# Designing a minibinder against a DHH domain-containing protein

The surface this binder covers is a face of the target built mainly from two helices, with loops and a short helical stretch at its edge. Its middle is greasy and rich in aromatic rings, and its rim is polar and charged. The target is a DHH domain-containing protein from the Bacteroidota/Chlorobiota group, and the sequence shown may be only one domain of it. The binder is a 90-residue minibinder.

Target sequence: MIKDIVDLIYNNQEFILTSHVNPDGDSIGSEIALYLYLKSLGKNARILNYSPTPENYTFLDKDKVIEQFDEGVHKDLILNADVIFILDTNEYQRLRTLAPFIQTSKAKKILIDHHLGFDPGNFDKYIVDTDSPSTGEILYKFFKEAEAIKKKR

Starting binder sequence: GEESIITIEILIALIAAPLYSGNDKKDKLKSIIDIFKEILKYLIEIISEENEDLKEEMKEFIKNDDDDEEGYEKMKKLGEKLLELFAKNN

Predicted structure:
């Protein structure tokens, strides 16, 4: 499963990252960490959130790469993306006004989450660990596995 | 390409998760603390030599076997110190 997601990342160029309304440190930290990883691979990644970034987390995004969703500006980015990562929530309603565009998009939907209530039918690939305390922990393990895969090549 | 994909900036972003994950997992404190310790081990290897006092504090936390609420509170204090120092330096 992790190798399949690494392959999707390597074979694609246009990525959207998003997380739940009223984000916290887990959701923001996870988005920035994944963004930096994708950027290091030369990918075009955009972070689109319904809510503005809380002031106490803006230090995580000093280049101001997180964008607040604006339908007129962003709907075509969602509809034309190759891959959409949904982080720290498995419920489309928590993505608010992004949800209908994400669900309509032909992009592969990849869930990375630690919450209960996950429905695998809503996603193309997923890493879900309800025993994990955070999505950031799941991402840390993902990055270690991705590094191991790179070294074996 | 011989560079690690795991950078200081990624590790700092990931520290936010154990510190600010909301309120939910008393019965997962050991797992939270263990992941924080793994992140600290990475940071020690890549942080500049001029941070020696901070590295010693991180090493002392890694040696601590507290995996309860007291250990979690120590973790939060150290994590917030790390976030503040790296926020100020950039």
């Amino acid at each position: 499963m992790i190798k399949d997601i690494v392959d999707l990342i390597y074979n694609n160029q246009e990525f959207i990252l998003t997380s739940h309304v009223n984000p916290d440190g887990d959701s923001i930290g996870s988005e920035i960490a994944l963004y930096l990883y994708l950027k290091s691979l030369g990918k075009n990644a955009r972070i689109l959130n319904y809510s503005p970034t809380p002031e106490n987390y803006t230090f995580l995004d000093k280049d101001k790469v997180i964008e607040q969703f604006d339908e007129g500006v962003h709907k075509d980015l969602i509809l034309n993306a190759d891959v959409i990562f949904i982080l720290d929530t498995n419920e489309y309603q928590r993505l608010r006004t992004l949800a209908p565009f994400i669900q309509t998009s032909k992009a592969k939907k990849i869930l990375i989450d630690h919450h209960l209530g996950f429905d695998p039918g809503n996603f193309d690939k997923y890493i879900v660990d309800t025993d994990s305390p955070s999505t950031g922990e799941i991402l840390y393990k993902f990055f270690k596995e991705a590094e191991a895969i790179k070294k074996k090549r | 390409g011989e560079e690690s994909i795991i950078t200081i900036e990624i590790l700092i972003a990931l520290i936010a998760a154990p510190l600010y994950s909301g309120n939910d997992k008393k019965d997962k404190l050991k797992s939270i603390i263990d992941i924080f310790k793994e992140i600290l081990k990475y940071l020690i290897e890549i942080i500049s030599e001029e941070n020696e006092d901070l590295k010693e504090e991180m090493k002392e936390f890694i040696k601590n076997d507290d995996d309860d609420e007291e250990g979690y509170e120590k973790m939060k204090k150290l994590g917030e110190k790390l976030l503040e120092l790296f926020a100020k330096n950039n």

On the target, I32, A33, L36 and Y37 on one helix and Y140 and F143 on the other form the greasy middle. F59 and L60 add a second greasy patch to one side. Around them lie D26, P133, E137, K144 and E147. The binder lays its helix 1 across the middle. Helix 2 runs along Y140, E137 and P133, and helix 4 reaches F59.

No measured affinities support anything below: structures and outcomes alike are computed. Each round changes the best design so far, and a variant replaces it only when it is predicted to bind better.

## 1. I5->N + D68->T

I5 sits in the loop before helix 1, and D68 in a loop with no steady contact to the target. The predicted grip of the I5->N + D68->T variant on the target neither tightens nor loosens, so the best design so far stays as it was.

I5 packs on the target's Y37, A146 and E147. N5 keeps Y37, adds S40, and its side chain hydrogen-bonds to S40 and K150. The backbone bond from position 5 to E147 survives. T68 still touches nothing. The contacts don't explain why the extra hydrogen bonds bring no predicted gain.

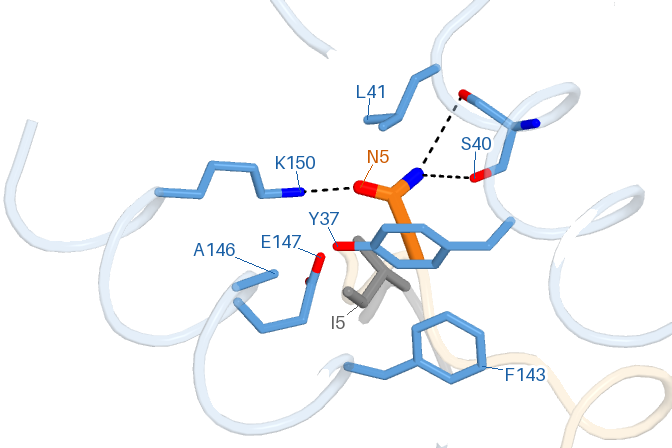
Close-up of I5->N, with the old side chain gray, the new one orange, and target residues including Y37, S40, E147 and K150 in blue. The close-ups each come from a single predicted structure, whose polar contacts are dashed; the text goes by what most predictions agree on, which may be fewer bonds.

## 2. E38->Q + N90->R

E38 is on helix 2 and N90 is the binder's last residue. According to the prediction, the E38->Q + N90->R variant binds the target worse than the best design so far, which is kept.

Q38 still packs on the target's Y140, as E38 does, but without the negative charge. R90 stays against K62 and gains a backbone hydrogen bond to it. One possible cost is that R90 and K62 are both positive and should repel. The two changes came together, so neither can be singled out.

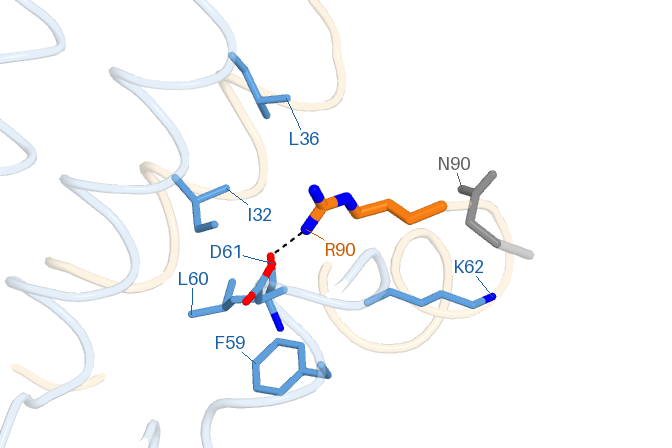
Close-up of N90->R, the old binder laid onto the new pose, with target residues including F59, L60 and K62.

## 3. I35->M + Y42->F

Both positions are on helix 2. The outcome of I35->M + Y42->F is a predicted loss of binding to the target, and neither change is carried forward.

In the best design so far, I35 packs on the target's E137, while Y42 lies lightly against Y140, K144 and E147. The model can't place this variant reliably, so its new contacts are unknown. Phenylalanine lacks tyrosine's hydroxyl, which may matter beside the charged K144 and E147, but the part played by M35 can't be separated.

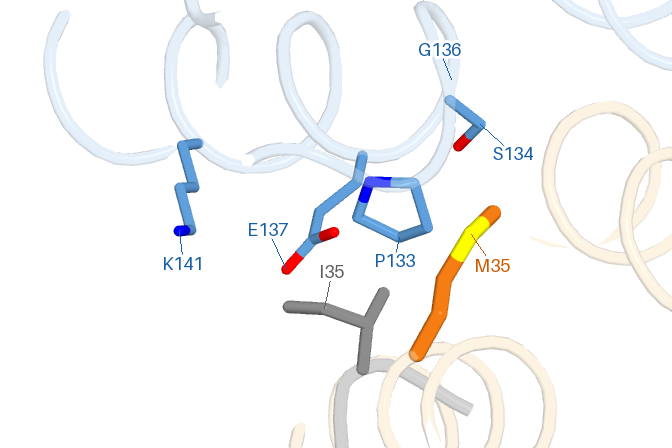
Close-up of I35->M, with target residues including P133, E137 and K141.

## 4. I6->E + K28->L

I6 is in the loop leading into helix 1, and K28 is on helix 2. The complex formed by the target and the binder bearing I6->E + K28->L is likely much looser than with the best design so far, which stays in place.

I6 packs on the target's F143 and K144. K28 packs on P133, and its side chain hydrogen-bonds to the backbone of T130 and S132. The variant has no trustworthy pose. Still, each change swaps polarity the wrong way for its old contacts: a charge arrives beside the ring of F143, and leucine can't make the lysine's hydrogen bonds. Which one costs more is unresolved.

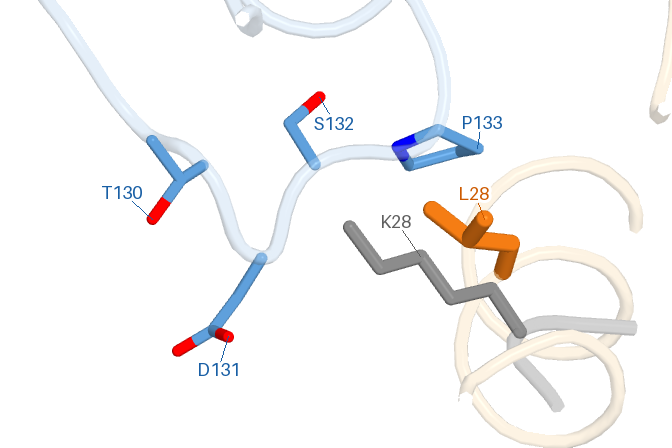
Close-up of K28->L, the variant laid onto the earlier design's pose, with target residues T130, D131, S132 and P133.

## 5. E9->I + E38->K

E9 is on helix 1 and E38 on helix 2. The modeled complex suggests that E9->I + E38->K, versus the best design so far, greatly loosens binding to the target. Both changes are dropped.

E9 only grazes the target's L36, and E38 packs on Y140. No reliable new contacts can be read from the model. An isoleucine near L36 looks reasonable on polarity alone, while K38 reverses a charge, but the old contacts don't explain so large a loss, and the pair can't be split.

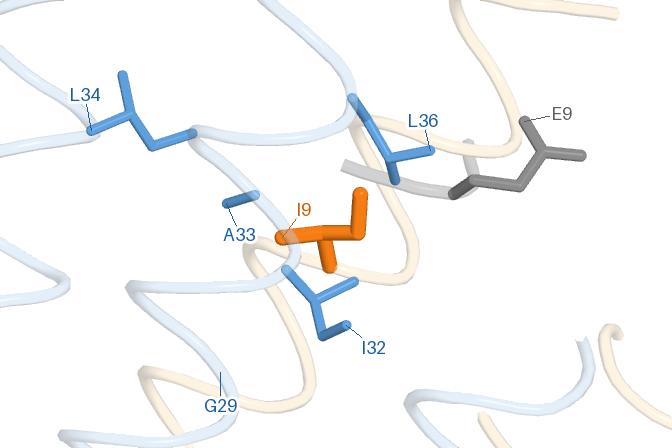
Close-up of E9->I, the variant laid onto the earlier design's pose, with target residues including I32, A33 and L36.

## 6. A13->S + A17->S

Both alanines are on helix 1, one turn apart. The predicted grip of the A13->S + A17->S variant on the target loosens sharply, and the best design so far is unchanged.

A13 packs on the target's I32 and A33, and A17 packs on D26. The variant's own contacts are too uncertain to describe. S13 would put a hydroxyl into a greasy spot, a plausible cost. S17 would face an acid, where a polar group seems less out of place. That remains an inference, because the two serines were tried together.

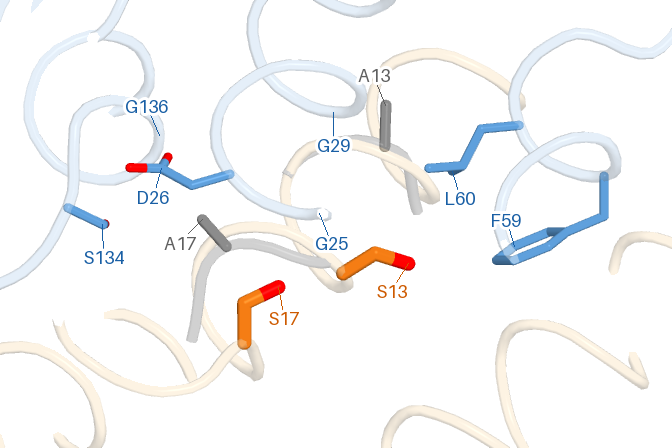
Close-up of A13->S + A17->S, the variant laid onto the earlier design's pose, with target residues including D26, G29 and L60.

## 7. L83->S

L83 is on helix 4, at the edge of the interface. According to the prediction, the L83->S variant binds the target worse than the best design so far, so leucine stays.

L83 packs on the target's F59. The model gives no dependable position for S83, but this is a single change, so the predicted loss belongs to it. Serine is smaller and more polar, and probably offers the F59 ring too little greasy surface.

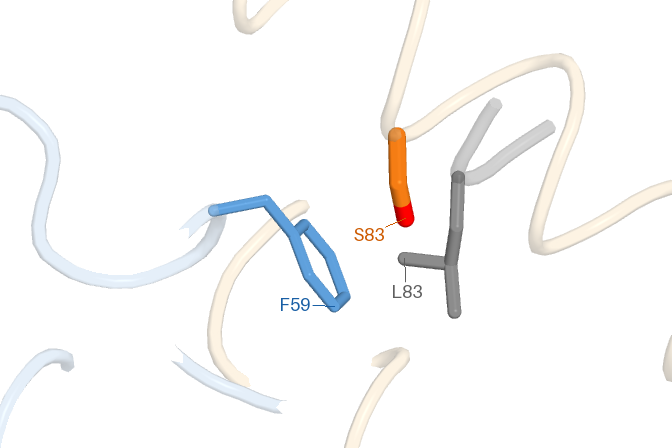
Close-up of L83->S, with target residue F59.

## 8. K25->E + S31->R

K25 is in the loop before helix 2, and S31 is on that helix. The outcome of K25->E + S31->R is a predicted gain in binding to the target. This variant becomes the best design so far, and both changes are carried forward.

K25 grazes the target's P133, and E25 touches nothing steadily. S31 lies lightly against P133 and E137. R31 forms salt bridges with D129 and E137, hydrogen-bonds through its side chain to the backbone of D131, and packs on S132, P133 and E137. It also sits near K141, a like charge. Elsewhere, the binder's K88 now packs on F59. The gain probably owes much to a positive charge meeting two acids, though K25->E was never tested apart.

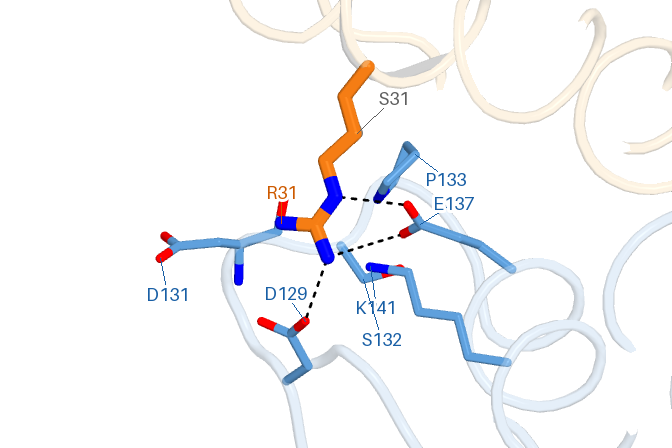
Close-up of S31->R, with target residues D129, D131, S132, P133, E137 and K141.

## 9. S4->K + N89->W

S4 is in the loop near the binder's start, and N89 is near its end. The complex formed by the target and the binder bearing S4->K + N89->W is likely looser than with the best design so far, which is kept.

S4 hydrogen-bonds to the target's E147, whereas K4 only brushes it. Opposite charges alone evidently don't secure a bond here. W89, like N89, has no steady contact. Away from the changes, R31 loses its packing on S132 and E137, and A87 loses F59. The lost bond at position 4 may contribute, but the pair hides its share.

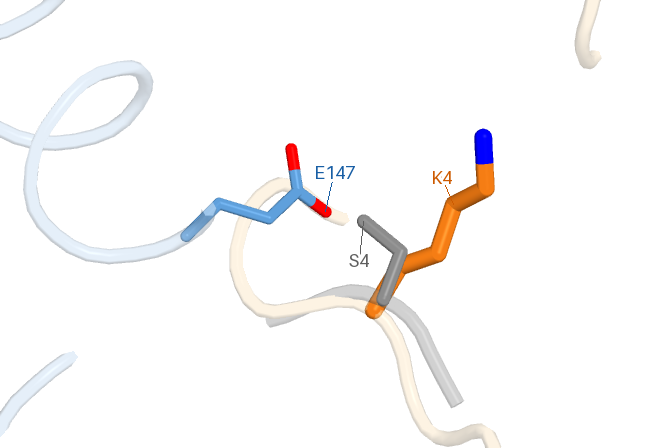
Close-up of S4->K, with target residue E147.

## 10. A17->P

A17 is on helix 1, just before P18. The modeled complex suggests that A17->P, versus the best design so far, greatly loosens binding to the target. The alanine stays.

A17 packs on the target's D26. Where P17 would settle is unclear from the model. Proline lacks the backbone N-H that helices use for hydrogen bonding, so it may well disturb helix 1, which carries much of the interface.

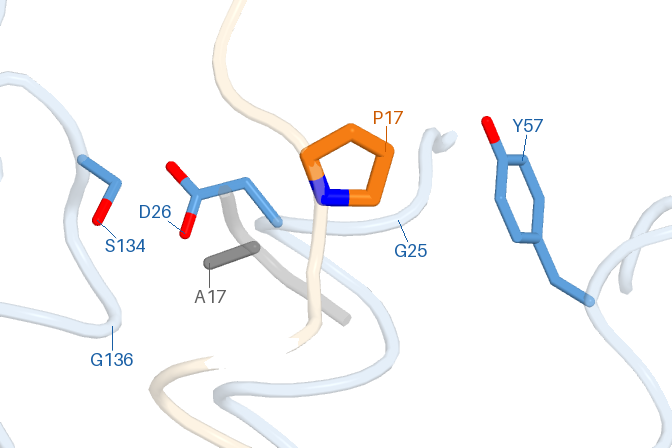
Close-up of A17->P, with target residues including G25, D26, S134 and G136.

## 11. L14->W

L14 is in the middle of helix 1. The predicted grip of the L14->W variant on the target loosens sharply, and leucine is retained.

L14 packs on the target's A33, G136, Y140 and F143, filling a pocket between the two target helices. The variant can't be placed with confidence. Tryptophan is greasy and aromatic, so polarity isn't the likely problem. Size is the better guess, since it is much bulkier than leucine.

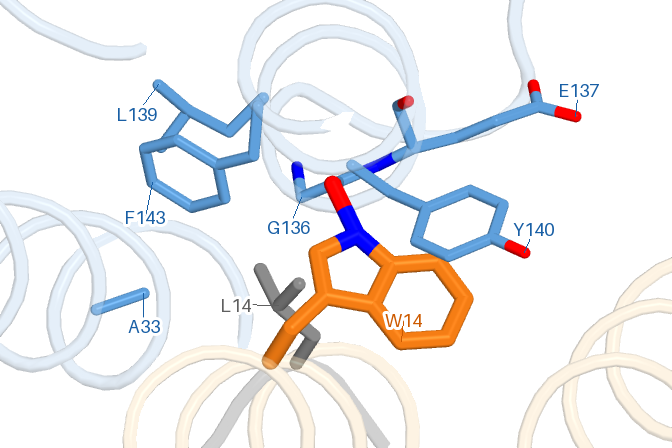
Close-up of L14->W, with target residues including A33, G136, Y140 and F143.

## 12. L11->M

L11 is on helix 1, facing the target's Y140. According to the prediction, the L11->M variant binds the target worse than the best design so far, so this change is not kept.

M11 packs on Y140 just as L11 does. Elsewhere, the binder's N90 gains packing on K62 while K88 loses F59. Leucine and methionine are both greasy and similar in size, and these small shifts don't explain the predicted loss.

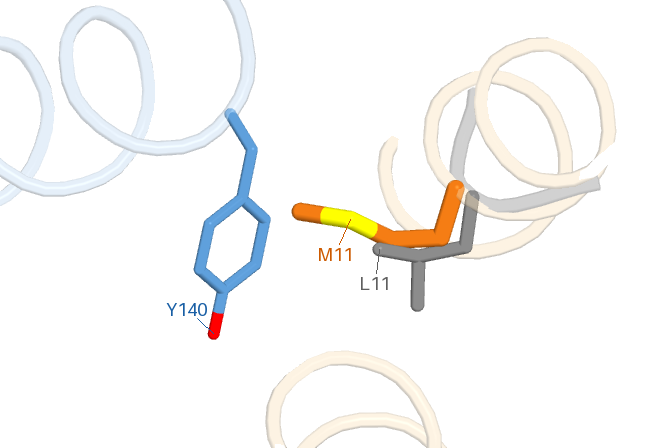
Close-up of L11->M, with target residue Y140.

## 13. I5->N + A17->S

This round revisits the loop before helix 1 and the far part of that helix. The outcome of I5->N + A17->S is a large predicted gain in binding to the target. Both changes enter the best design so far.

I5 packs on the target's Y37, A146, E147 and K150. N5 packs on Y37 and S40, and its side chain hydrogen-bonds to S40, its backbone and K150. The backbone bond to E147 remains. S17 keeps A17's packing on D26 and adds hydrogen bonds to D26 and S134. I6 also picks up E147. Polar side chains meeting polar partners are the likely reason. Neither change is isolated, and I5->N brought no gain alongside D68->T in round 1.

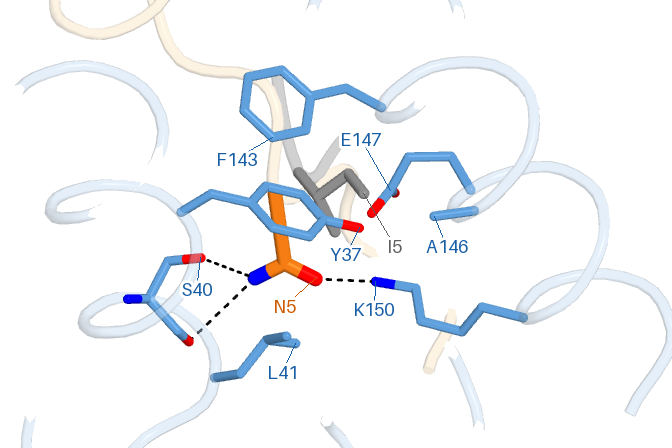
Close-up of I5->N in this round, with target residues including Y37, S40, E147 and K150.

## 14. E38->I

E38, on helix 2, is changed alone this time. The complex formed by the target and the binder bearing E38->I is likely far looser than with the best design so far, so the glutamate stays.

E38 packs on the target's Y140 and makes a backbone hydrogen bond to it. The contacts of I38 can't be read reliably. Isoleucine removes both charge and polarity, which suggests that the glutamate's negative charge is useful here. Rounds 2 and 5, where Q38 and K38 also lose it, fit that reading without proving it.

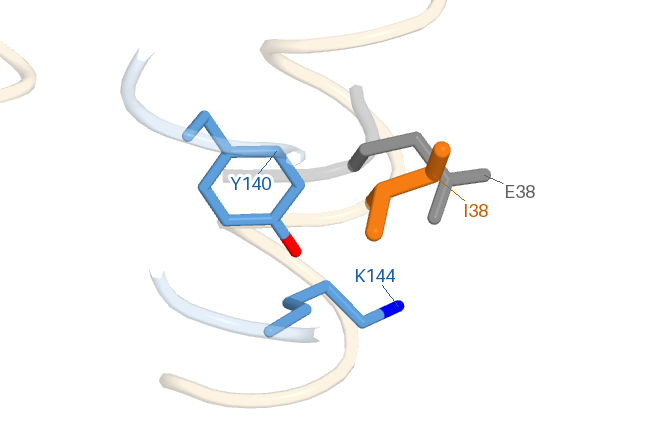
Close-up of E38->I, the variant laid onto the earlier design's pose, with target residues Y140 and K144.

## 15. N5->V + L83->I

One change is in the loop before helix 1, the other on helix 4. The modeled complex suggests that N5->V + L83->I, versus the best design so far, greatly loosens binding to the target. Neither is kept.

V5 loses the hydrogen bonds to S40, K150 and E147 and merely brushes E147. I83 no longer holds F59. The whole pose shifts, and E3 loses K150, E38 loses Y140 and K88 loses F59. Valine's side chain can't hydrogen-bond, a likely part of the cost, but the shift blurs each change's share.

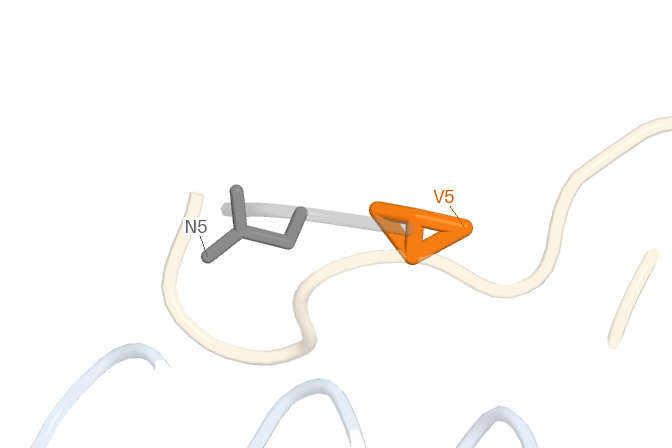
Close-up of N5->V, the old binder laid onto the new pose, with no target residue close enough to be drawn.

## 16. N5->L + A87->L

Position 5 changes again, now with A87 on helix 4. The predicted grip of the N5->L + A87->L variant on the target loosens sharply, and the best design so far stands.

N5 brings its hydrogen bonds to S40, K150 and E147, and A87 packs on the target's F59. The variant's pose is too uncertain to compare. Leucine's side chain can't replace the asparagine's hydrogen bonds, which may explain part of the loss. The effect of the larger L87 beside F59 remains unknown.

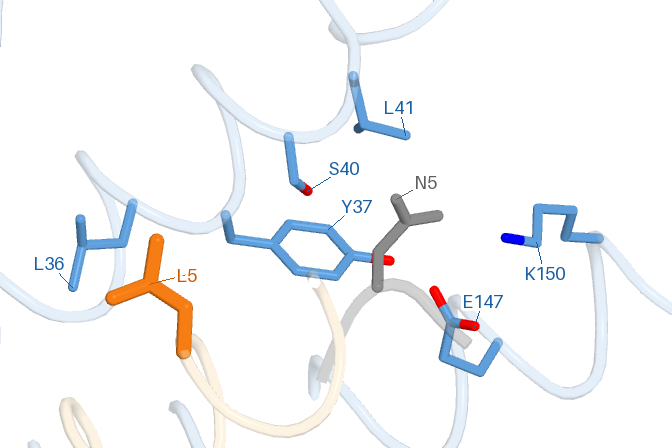
Close-up of N5->L, the variant laid onto the earlier design's pose, with target residues including Y37, S40, L41 and K150.

## 17. P18->V

P18 is on helix 1, next to S17, and has no steady contact with the target. According to the prediction, the P18->V variant binds the target better than the best design so far, and it takes that place.

V18 itself only grazes S134 and E137. Its neighbors move more: S17 gains packing on G29 but loses its hydrogen bond to S134, Y20 packs on G25, and S21 packs on D26. Valine restores the backbone N-H that proline lacks, so a better-behaved helix may be the reason. The direct contacts at position 18 are too slight to explain the gain.

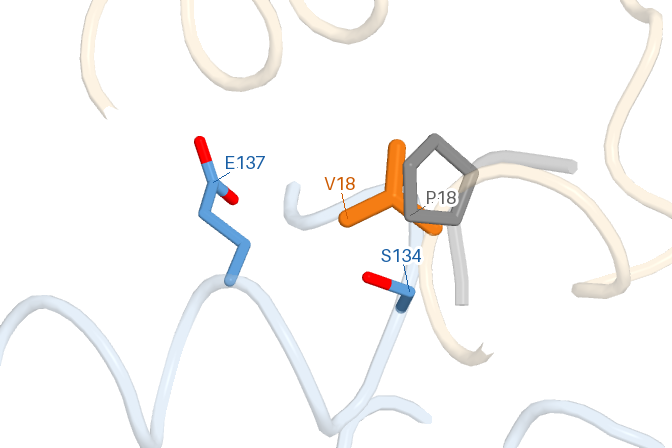
Close-up of P18->V, with target residues S134 and E137.

## 18. A13->M + L83->Y

A13 is on helix 1 and L83 on helix 4. The outcome of A13->M + L83->Y is a predicted loss of binding to the target, so both changes are left out.

M13 keeps I32 and A33 and adds L60. Y83 packs on F59 and L60, and its side chain hydrogen-bonds to the backbone of F59. N5 also gains L41, and S17 a bond to the backbone of D26. Against that, A16 loses L60, S17 loses its packing on D26, and Y20 loses G25. The larger side chains may crowd their neighbors, but the pair leaves the cause open.

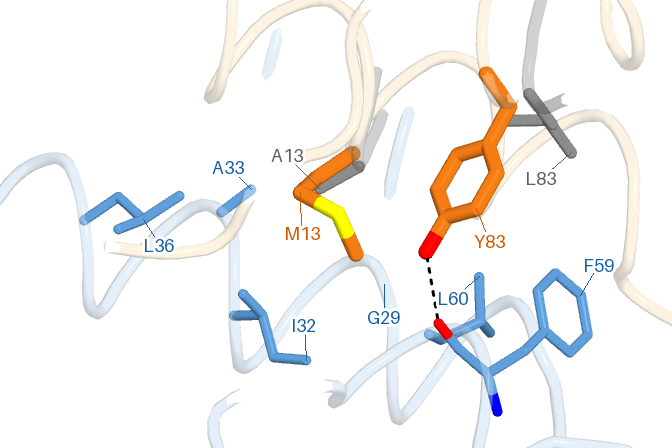
Close-up of A13->M + L83->Y, with target residues including I32, A33, F59 and L60.

## The best design overall

The best design is the one from round 17. It differs from the start by I5->N, A17->S, P18->V, K25->E and S31->R, and is predicted to bind far better than the starting design.

Final binder sequence: GEESNITIEILIALIASVLYSGNDEKDKLKRIIDIFKEILKYLIEIISEENEDLKEEMKEFIKNDDDDEEGYEKMKKLGEKLLELFAKNN

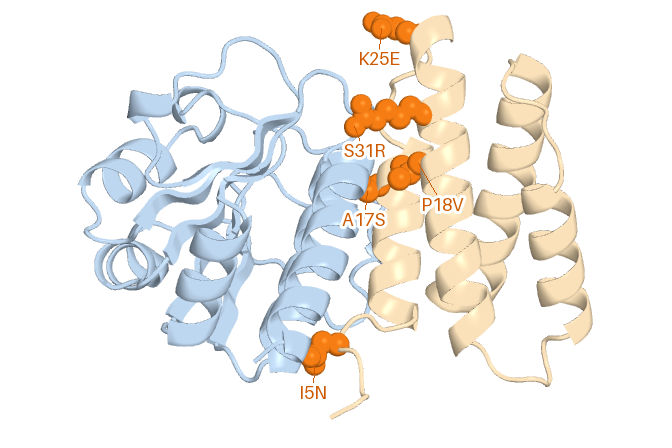
The whole final complex, with the target pale blue, the binder pale orange, and the side chains that differ from the start shown as orange spheres.

## What this target wants from a binder

The predictions favor a greasy helix 1 across the target's I32, A33, L36, Y37, Y140 and F143. L14 and L11 should stay leucine: tryptophan at 14 and methionine at 11 each lose on their own. A13 is best left small and nonpolar, though serine and methionine there were tried only in pairs.

Around that core, polar side chains need matching partners. Asparagine at 5 suits S40 and K150. Its gain came only together with S17, and the losses with valine and leucine also came in pairs. Serine at 17 suits D26, with the same doubt, while proline there is clearly disfavored. At 18, valine is preferred to proline.

On helix 2, arginine at 31 reaches D129 and E137, although its gain is shared with K25->E. Glutamate at 38 is worth keeping: isoleucine alone costs a great deal, and glutamine and lysine fared badly in pairs. At 83, leucine serves F59 better than serine. Isoleucine and tyrosine also lost there, but never alone.

What to avoid is proline within helix 1, excess bulk at position 14, and greasy side chains where the binder makes polar contacts. More contacts are no guarantee either, as rounds 1 and 18 show.